# Substitutions in a minibinder against a bacterial DUF1579 protein

A phenylalanine on a loop of the target, a bacterial DUF1579 domain-containing protein, borders a site of strands rich in aromatic residues and methionines. The binder is a helical protein of 71 residues. All structures and outcomes here are computed, and experiments might show different effects.

Target: MSDNAQGQTDSGMPECMNVEELEQHRWLARFVGDWSFTARMQNPDGSEHVTQGSESVSMLGDIWFVADGQGEMPDGGSAKMRMTVGYDPARGKFVGSWIGTMMLLHWVYEGQLSEDGNSLHLVAEGPDFSGGNSTRMYRDTIEYVSDDFRRLRSAMQAEDGSWQEFNVAEYHRVK

Starting binder: MFLLFVFLQIQLENAIKKFKEAGDDDDISDEELKSLLFALKLFKQVNPKTADKYSDALDRVEEILRRRARR

Computed backbone of the complex, before any changes:
């Protein structure tokens, strides 16, 4: 049985100042360790493009997921990136960020676990790369499969509100 | 967002390849050229370290559109 404190603790202190490791933080901690990943995408001409990389996951203070990764770019270069994820109990949402060496964009995530608890959907607003002056919603989904295997599913939101997956990476723990 | 970047760069690279294989003849529609121009400009803004890689394609697309506007 757990108390569901929202906004402030029984002592009157703001909830953000009462640091406590929650189930959401423990869910994130399942990924601590080193990983290799592979993503396969079909080019418009039907050929396959394969992207490979690695990621090291750690927890800052047992409450912040931090993933430092690197991956192959299509042009043959290498990129480095960092994802952070935490949980804001006052808002009932996961929160986070993503930055990488190949873009000057600062991506800000908000997220929720799926109903079955196996996937974390992280949504961020960014430029509409297809045109116009508007922004668009993008989603990275961390899908837990086993302690040694996970997927990252990437999607963008269509005009009708549906999510259109365009890439999937498979992550294997490095033993 | 890494997978988004990979996806976007592959789409741009393939569009540039198609453009180079077609050349600057009249078989390439204004709509296709304007879509490519938009993608080149946007990608240049968000990925400045590779901007020089796309500058020749950008210049050619702009020149073709200018020439067609004078017809």
């Amino acid at each position: 049985m757990s108390d569901n404190a929202q906004g402030q603790t029984d002592s009157g202190m703001p909830e953000c100042m009462n640091v406590e490791e929650l189930e959401q933080h423990r869910w994130l901690a399942r990924f601590v360790g080193d990983w290799s990943f592979t993503a396969r995408m079909q080019n418009p001409d039907g050929s396959e493009h394969v992207t490979q990389g690695s990621e090291s996951v750690s927890m800052l203070g047992d409450i912040w997921f931090v993933a430092d990764g690197q991956g192959e770019m299509p042009d043959g270069g290498s990129a480095k990136m960092r994802m952070t994820v935490g949980y804001d109990p006052a808002r009932g949402k996961f929160v986070g960020s993503w930055i990488g060496t190949m873009m000057l964009l600062h991506w800000v995530y908000e997220g929720q676990l799926s109903e079955d608890g196996n996937s974390l959907h992280l949504v961020a607003e960014g430029p509409d790369f297809s045109g116009g002056n508007s922004t668009r919603m993008y989603r990275d989904t961390i899908e837990y499969v086993s302690d040694d295997f996970r997927r990252l599913r990437s999607a963008m939101q269509a005009e009708d509100g549906s999510w259109q997956e365009f890439n999937v990476a498979e992550y294997h723990r490095v033993k | 967002m890494f997978l988004l970047f990979v996806f976007l760069q592959i789409q741009l690279e393939n569009a540039i390849k198609k453009f180079k294989e077609a050349g600057d003849d009249d078989d390439i529609s204004d709509e296709e050229l304007k879509s490519l121009l938009f993608a080149l400009k946007l990608f240049k803004q968000v990925n400045p370290k590779t901007a020089d890689k796309y500058s020749d394609a950008l210049d050619r697309v702009e020149e073709i559109l200018r020439r067609r506007a004078r017809r």

Each trial is compared with the parent sequence, the best design up to that point. Substitutions always refer to the binder.

## Trial 1: L4I + N47F

Binder L4, in helix 1, touches target W107, Y138 and F166, while loop residue N47 grazes target M102. The modelled interaction is essentially unchanged, and the parent sequence stays. I4 gives up target W107 and F47 reaches target M103 and F129, so a loss and a gain may cancel.

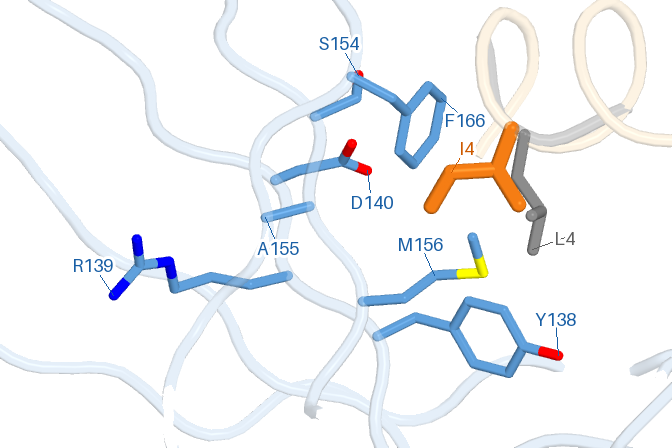
L4I near target Y138, M156 and F166, with the old side chain gray, the new one orange and target residues blue. These views use one predicted model apiece and draw its polar contacts as dashes; the discussion ignores those that don't recur across predictions.

## Trial 2: V6I + Q9L

In helix 1, V6 and Q9 both meet target P74, and Q9 also meets D75. Predicted binding holds level, so neither substitution is kept. I6 adds target M41, but L9 loses D75, as does binder K53, which had formed a salt bridge there.

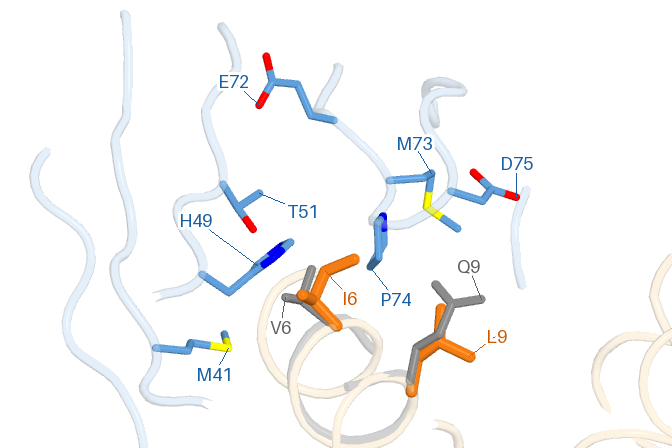
V6I + Q9L beside target M41, P74 and D75.

## Trial 3: L3F + Q9F

Binder L3 lies against the target strands at L152, S154 and N167 through A169, and Q9 against P74 and D75. The score does not separate this variant from the parent sequence, which is retained. F3 trades target S154 and V168 for F37, A39, M41 and Y171, while F9 keeps the glutamine's partners. Binder F38 loses target S130 and G131, possibly offsetting any benefit.

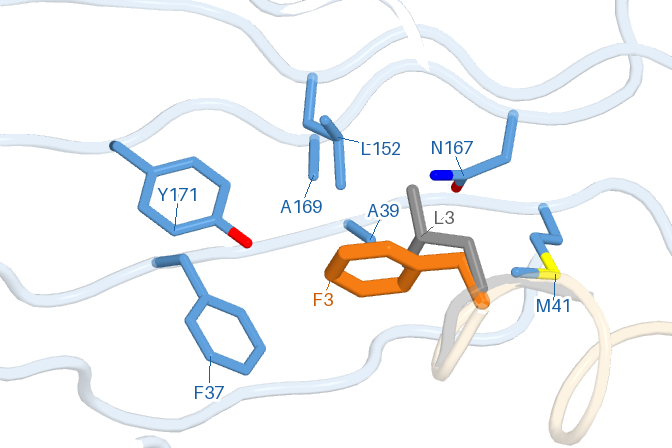
L3F among target F37, A39, M41 and Y171.

## Trial 4: L3F + T50Y

The same L3 substitution is now paired with one at T50, a helix 3 residue that only brushes target D75. This design is predicted to bind more tightly and becomes the parent sequence.

F3 again reaches target F37 and Y171, aromatic neighbors that should suit its ring. Y50 only skims target M73, D75 and M102, while binder N47 gains hydrogen bonds to the backbone of target T101 and M102. Since L3F brought no net gain alongside Q9F, it cannot take sole credit.

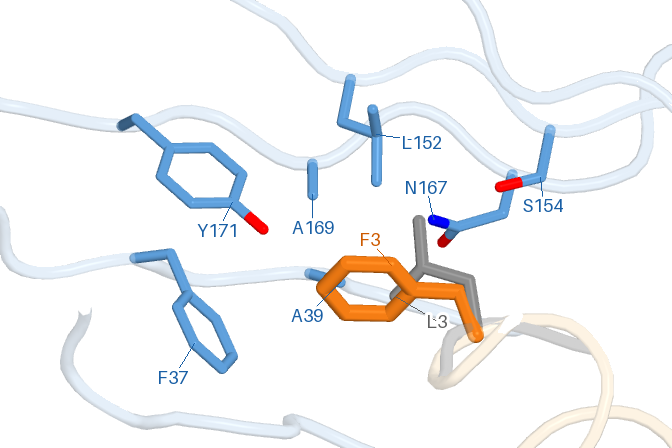
L3F with target F37, L152, A169 and Y171.

## Trial 5: F38N + A39R

In helix 2, F38 rests on the target loop at F129, S130 and G131, and binder A39 has no lasting contact. The pair is computed to be favorable and is carried forward.

N38 hydrogen-bonds to the backbone of target G131, R39 lies against S130, and binder S35 gains a hydrogen bond to the S130 backbone. A serine- and glycine-rich loop offers accessible backbone groups, which plausibly suit polar partners better than a phenyl ring.

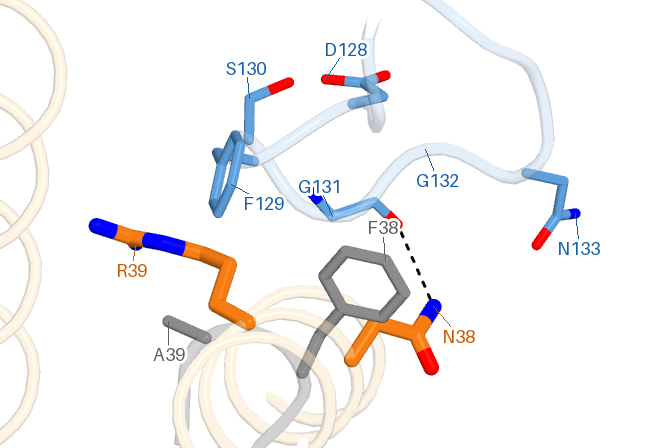
F38N + A39R along target F129, S130 and G131.

## Trial 6: M1Y + F3M

The binder's N-terminal M1 sits among target W98, W107, Y109 and Y138, with a backbone hydrogen bond to D140. F3 spans the strands from target F37 to Y171. Together the substitutions are predicted to weaken binding, and they are dropped.

Y1 keeps the methionine's partners and adds a hydrogen bond to the target L122 backbone, whereas M3 loses L152, N167 and Y171. Poorer filling at position 3 is a likely cause, though a cost from the bulkier Y1 cannot be excluded.

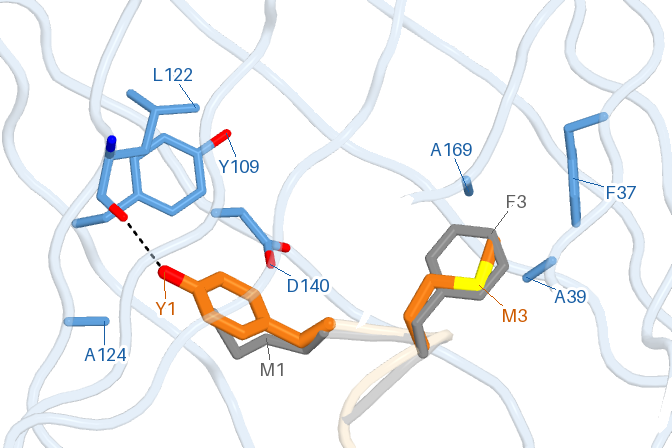
M1Y + F3M near target F37, Y109, L122 and D140.

## Trial 7: F7Y + Q9M

Binder F7, in helix 1, contacts target M41, M156 and F166, and Q9 now touches only P74. The result is computed to be neutral, leaving the parent sequence in place. Y7 preserves the ring's contacts, suggesting room for a hydroxyl, and M9 adds target D75.

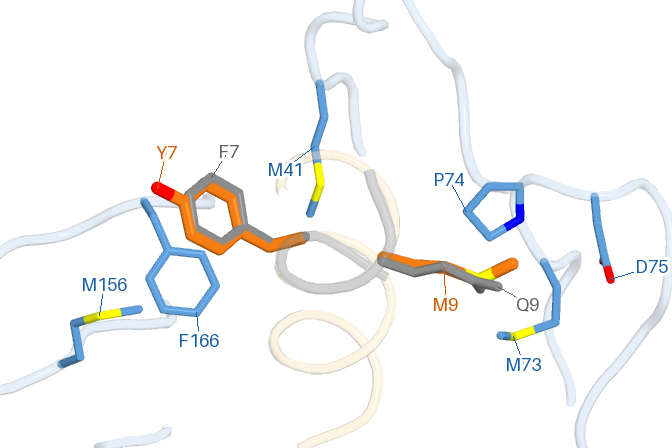
F7Y + Q9M beside target M41, P74, M156 and F166.

## Trial 8: S35R + F43A

In helix 2, S35 hydrogen-bonds to the target S130 backbone, and F43 leans on target F129. The modelled interaction gets neither stronger nor weaker, and the pair is set aside. R35 merely grazes target S130 and G131, and A43 makes no persistent contact, so both original interactions appear dispensable here.

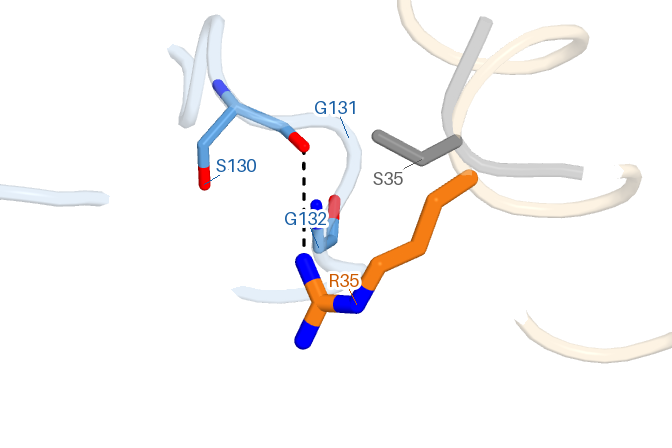
S35R next to target S130, G131 and G132.

## Trial 9: F2Y + N14A

Binder F2 is surrounded by target F37, T51, G71, M81, W98 and M102. Farther along helix 1, N14 touches target P44. The variant is on a par with the parent sequence by the score and is not adopted.

Y2 hydrogen-bonds to target T51 and the E72 backbone but loses W98 and M102, perhaps an even exchange of nonpolar for polar contact. A14 still meets P44.

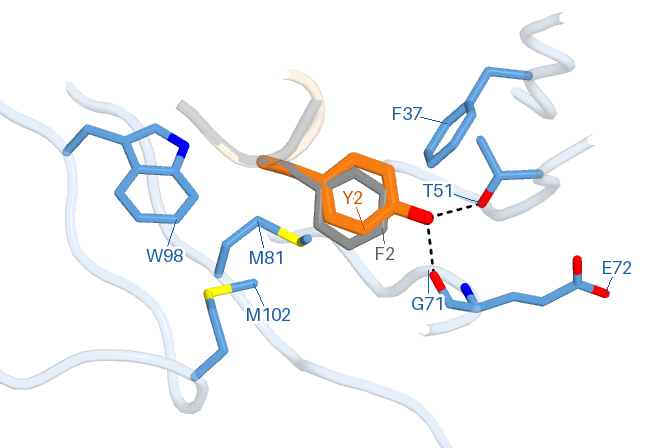
F2Y among target F37, T51, E72 and M81.

## Trial 10: F2I + L4F

F2 occupies the same largely hydrophobic pocket, and L4 contacts target W107, Y138 and F166. This design is predicted to bind more weakly and is discarded.

I2 loses target F37, T51 and W98. F4 adds target M103 and F129, but binder M1 loses Y138. The smaller, branched isoleucine probably underfills the pocket, and F4 may also crowd the N-terminus.

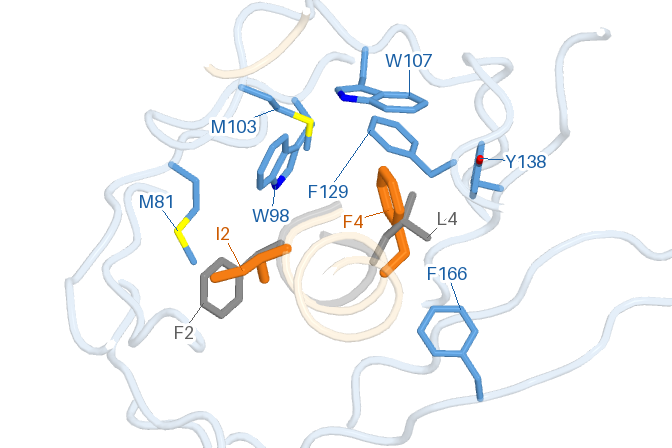
F2I + L4F with target M81, W98, F129 and Y138.

## Trial 11: F7P + N47I

F7 lies against target M41, M156 and F166, while N47 hydrogen-bonds to the target M102 backbone. The modelled interaction gets much weaker, so the parent sequence stands.

P7 retains only target M41, and I47 loses the hydrogen bond. Proline lacks a backbone NH and may distort helix 1, consistent with binder F2 and F3 losing target F37 and Y171, respectively.

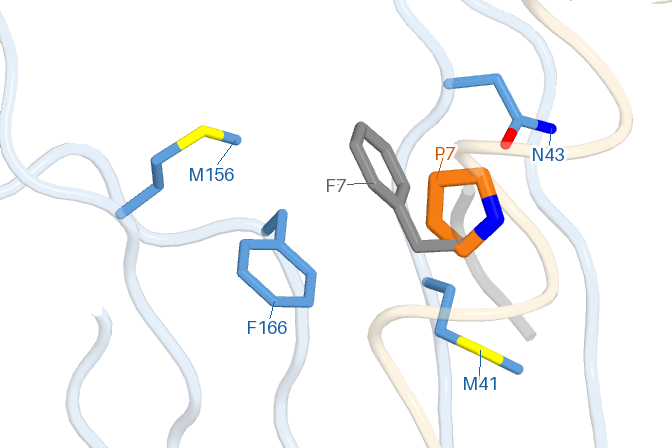
F7P near target M41, M156 and F166.

## Trial 12: R39G + V46K

Binder R39 touches target S130. V46, also in helix 2, nestles against target M103, L105 and F129 and shares a backbone hydrogen bond with L104. The combination is computed to be strongly unfavorable and is not kept.

K46 holds the backbone bond but loses M103. G39 makes only faint contact with F129, and the hydrogen bonds from binder S35 and N38 disappear. A charge in a hydrophobic patch and a helix-loosening glycine could both contribute.

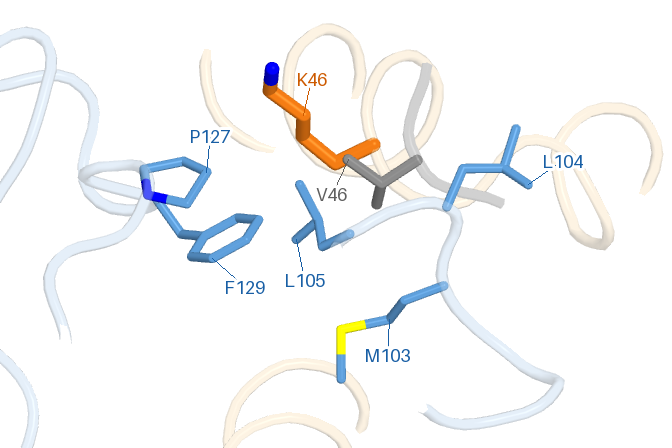
V46K beside target M103, L104, L105 and F129.

## Trial 13: F7N + R39M

These substitutions replace the ring facing target M41, M156 and F166 and the arginine at target S130. The variant is inferior by the score and is dropped.

N7 loses M156, and its amide seems poorly matched to nonpolar neighbors. M39 only brushes target F129, and the S35 and N38 hydrogen bonds vanish again, suggesting that arginine may help position helix 2.

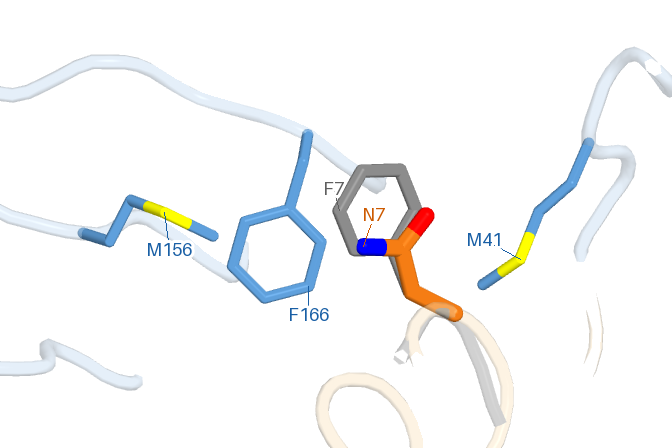
F7N facing target M41, M156 and F166.

## Trial 14: F7L + L42P

F7 has the same partners as before, and helix 2 residue L42 touches target P127 and F129. The pair is predicted to weaken binding, and the parent sequence remains.

L7 is hydrophobic yet also misses M156, so reach may matter. P42 loses P127 and may bend helix 2. The S35 and N38 hydrogen bonds are lost even with R39 present.

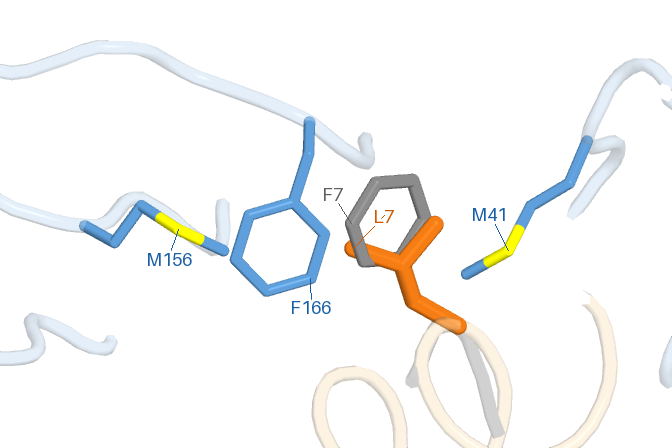
F7L alongside target M41, M156 and F166.

## Trial 15: L8F + N14A

In helix 1, L8 contacts only target F129, and N14 touches P44. The modelled interaction gets stronger, and both substitutions are adopted.

F8 bridges target F129 and S130 on the loop to M156 and F166 on the strands, taking over the M156 contact from F7. A14 keeps P44, and binder N38 gains a hydrogen bond to target N133. The wider coverage by F8 is the likelier explanation, although neither substitution is tested alone.

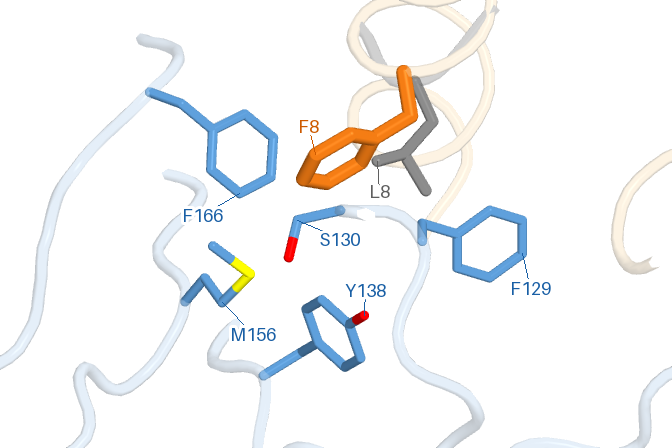
L8F among target F129, S130, M156 and F166.

## The final design

The best design overall comes from trial 15 and carries L3F + L8F + N14A + F38N + A39R + T50Y. It is far superior to the starting binder by the score, and its interface is predicted with confidence.

Final binder: MFFLFVFFQIQLEAAIKKFKEAGDDDDISDEELKSLLNRLKLFKQVNPKYADKYSDALDRVEEILRRRARR

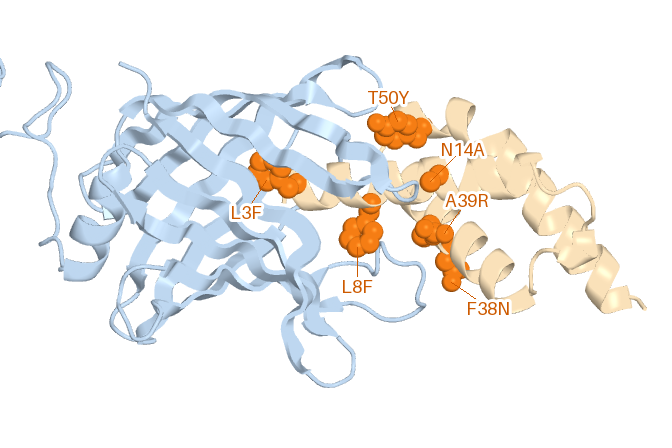
The final complex, with the target pale blue, the binder pale orange and side chains that differ from the start as orange spheres.

## What the target wants from a binder

The predictions favor a hydrophobic start to helix 1. Binder M1 sits among the target's tryptophans and tyrosines, with L4 and F5 making further nonpolar contacts. Positions 2 and 7 suit phenylalanine or tyrosine, position 3 a phenylalanine reaching target F37 and Y171, and position 8 a phenylalanine linking target F129 to F166.

On helix 2, the favored pattern is polar N38 and R39 along target S130 and G131, with nonpolar L42 and V46 near the target's P127, F129 and L105. Positions 9, 14, 35 and 43 appear more tolerant.

The models argue against smaller side chains at positions 2, 3 and 7, proline within the contacting helices, glycine or methionine at 39, and lysine at 46. Each was tried with another substitution, so these individual preferences remain inferences.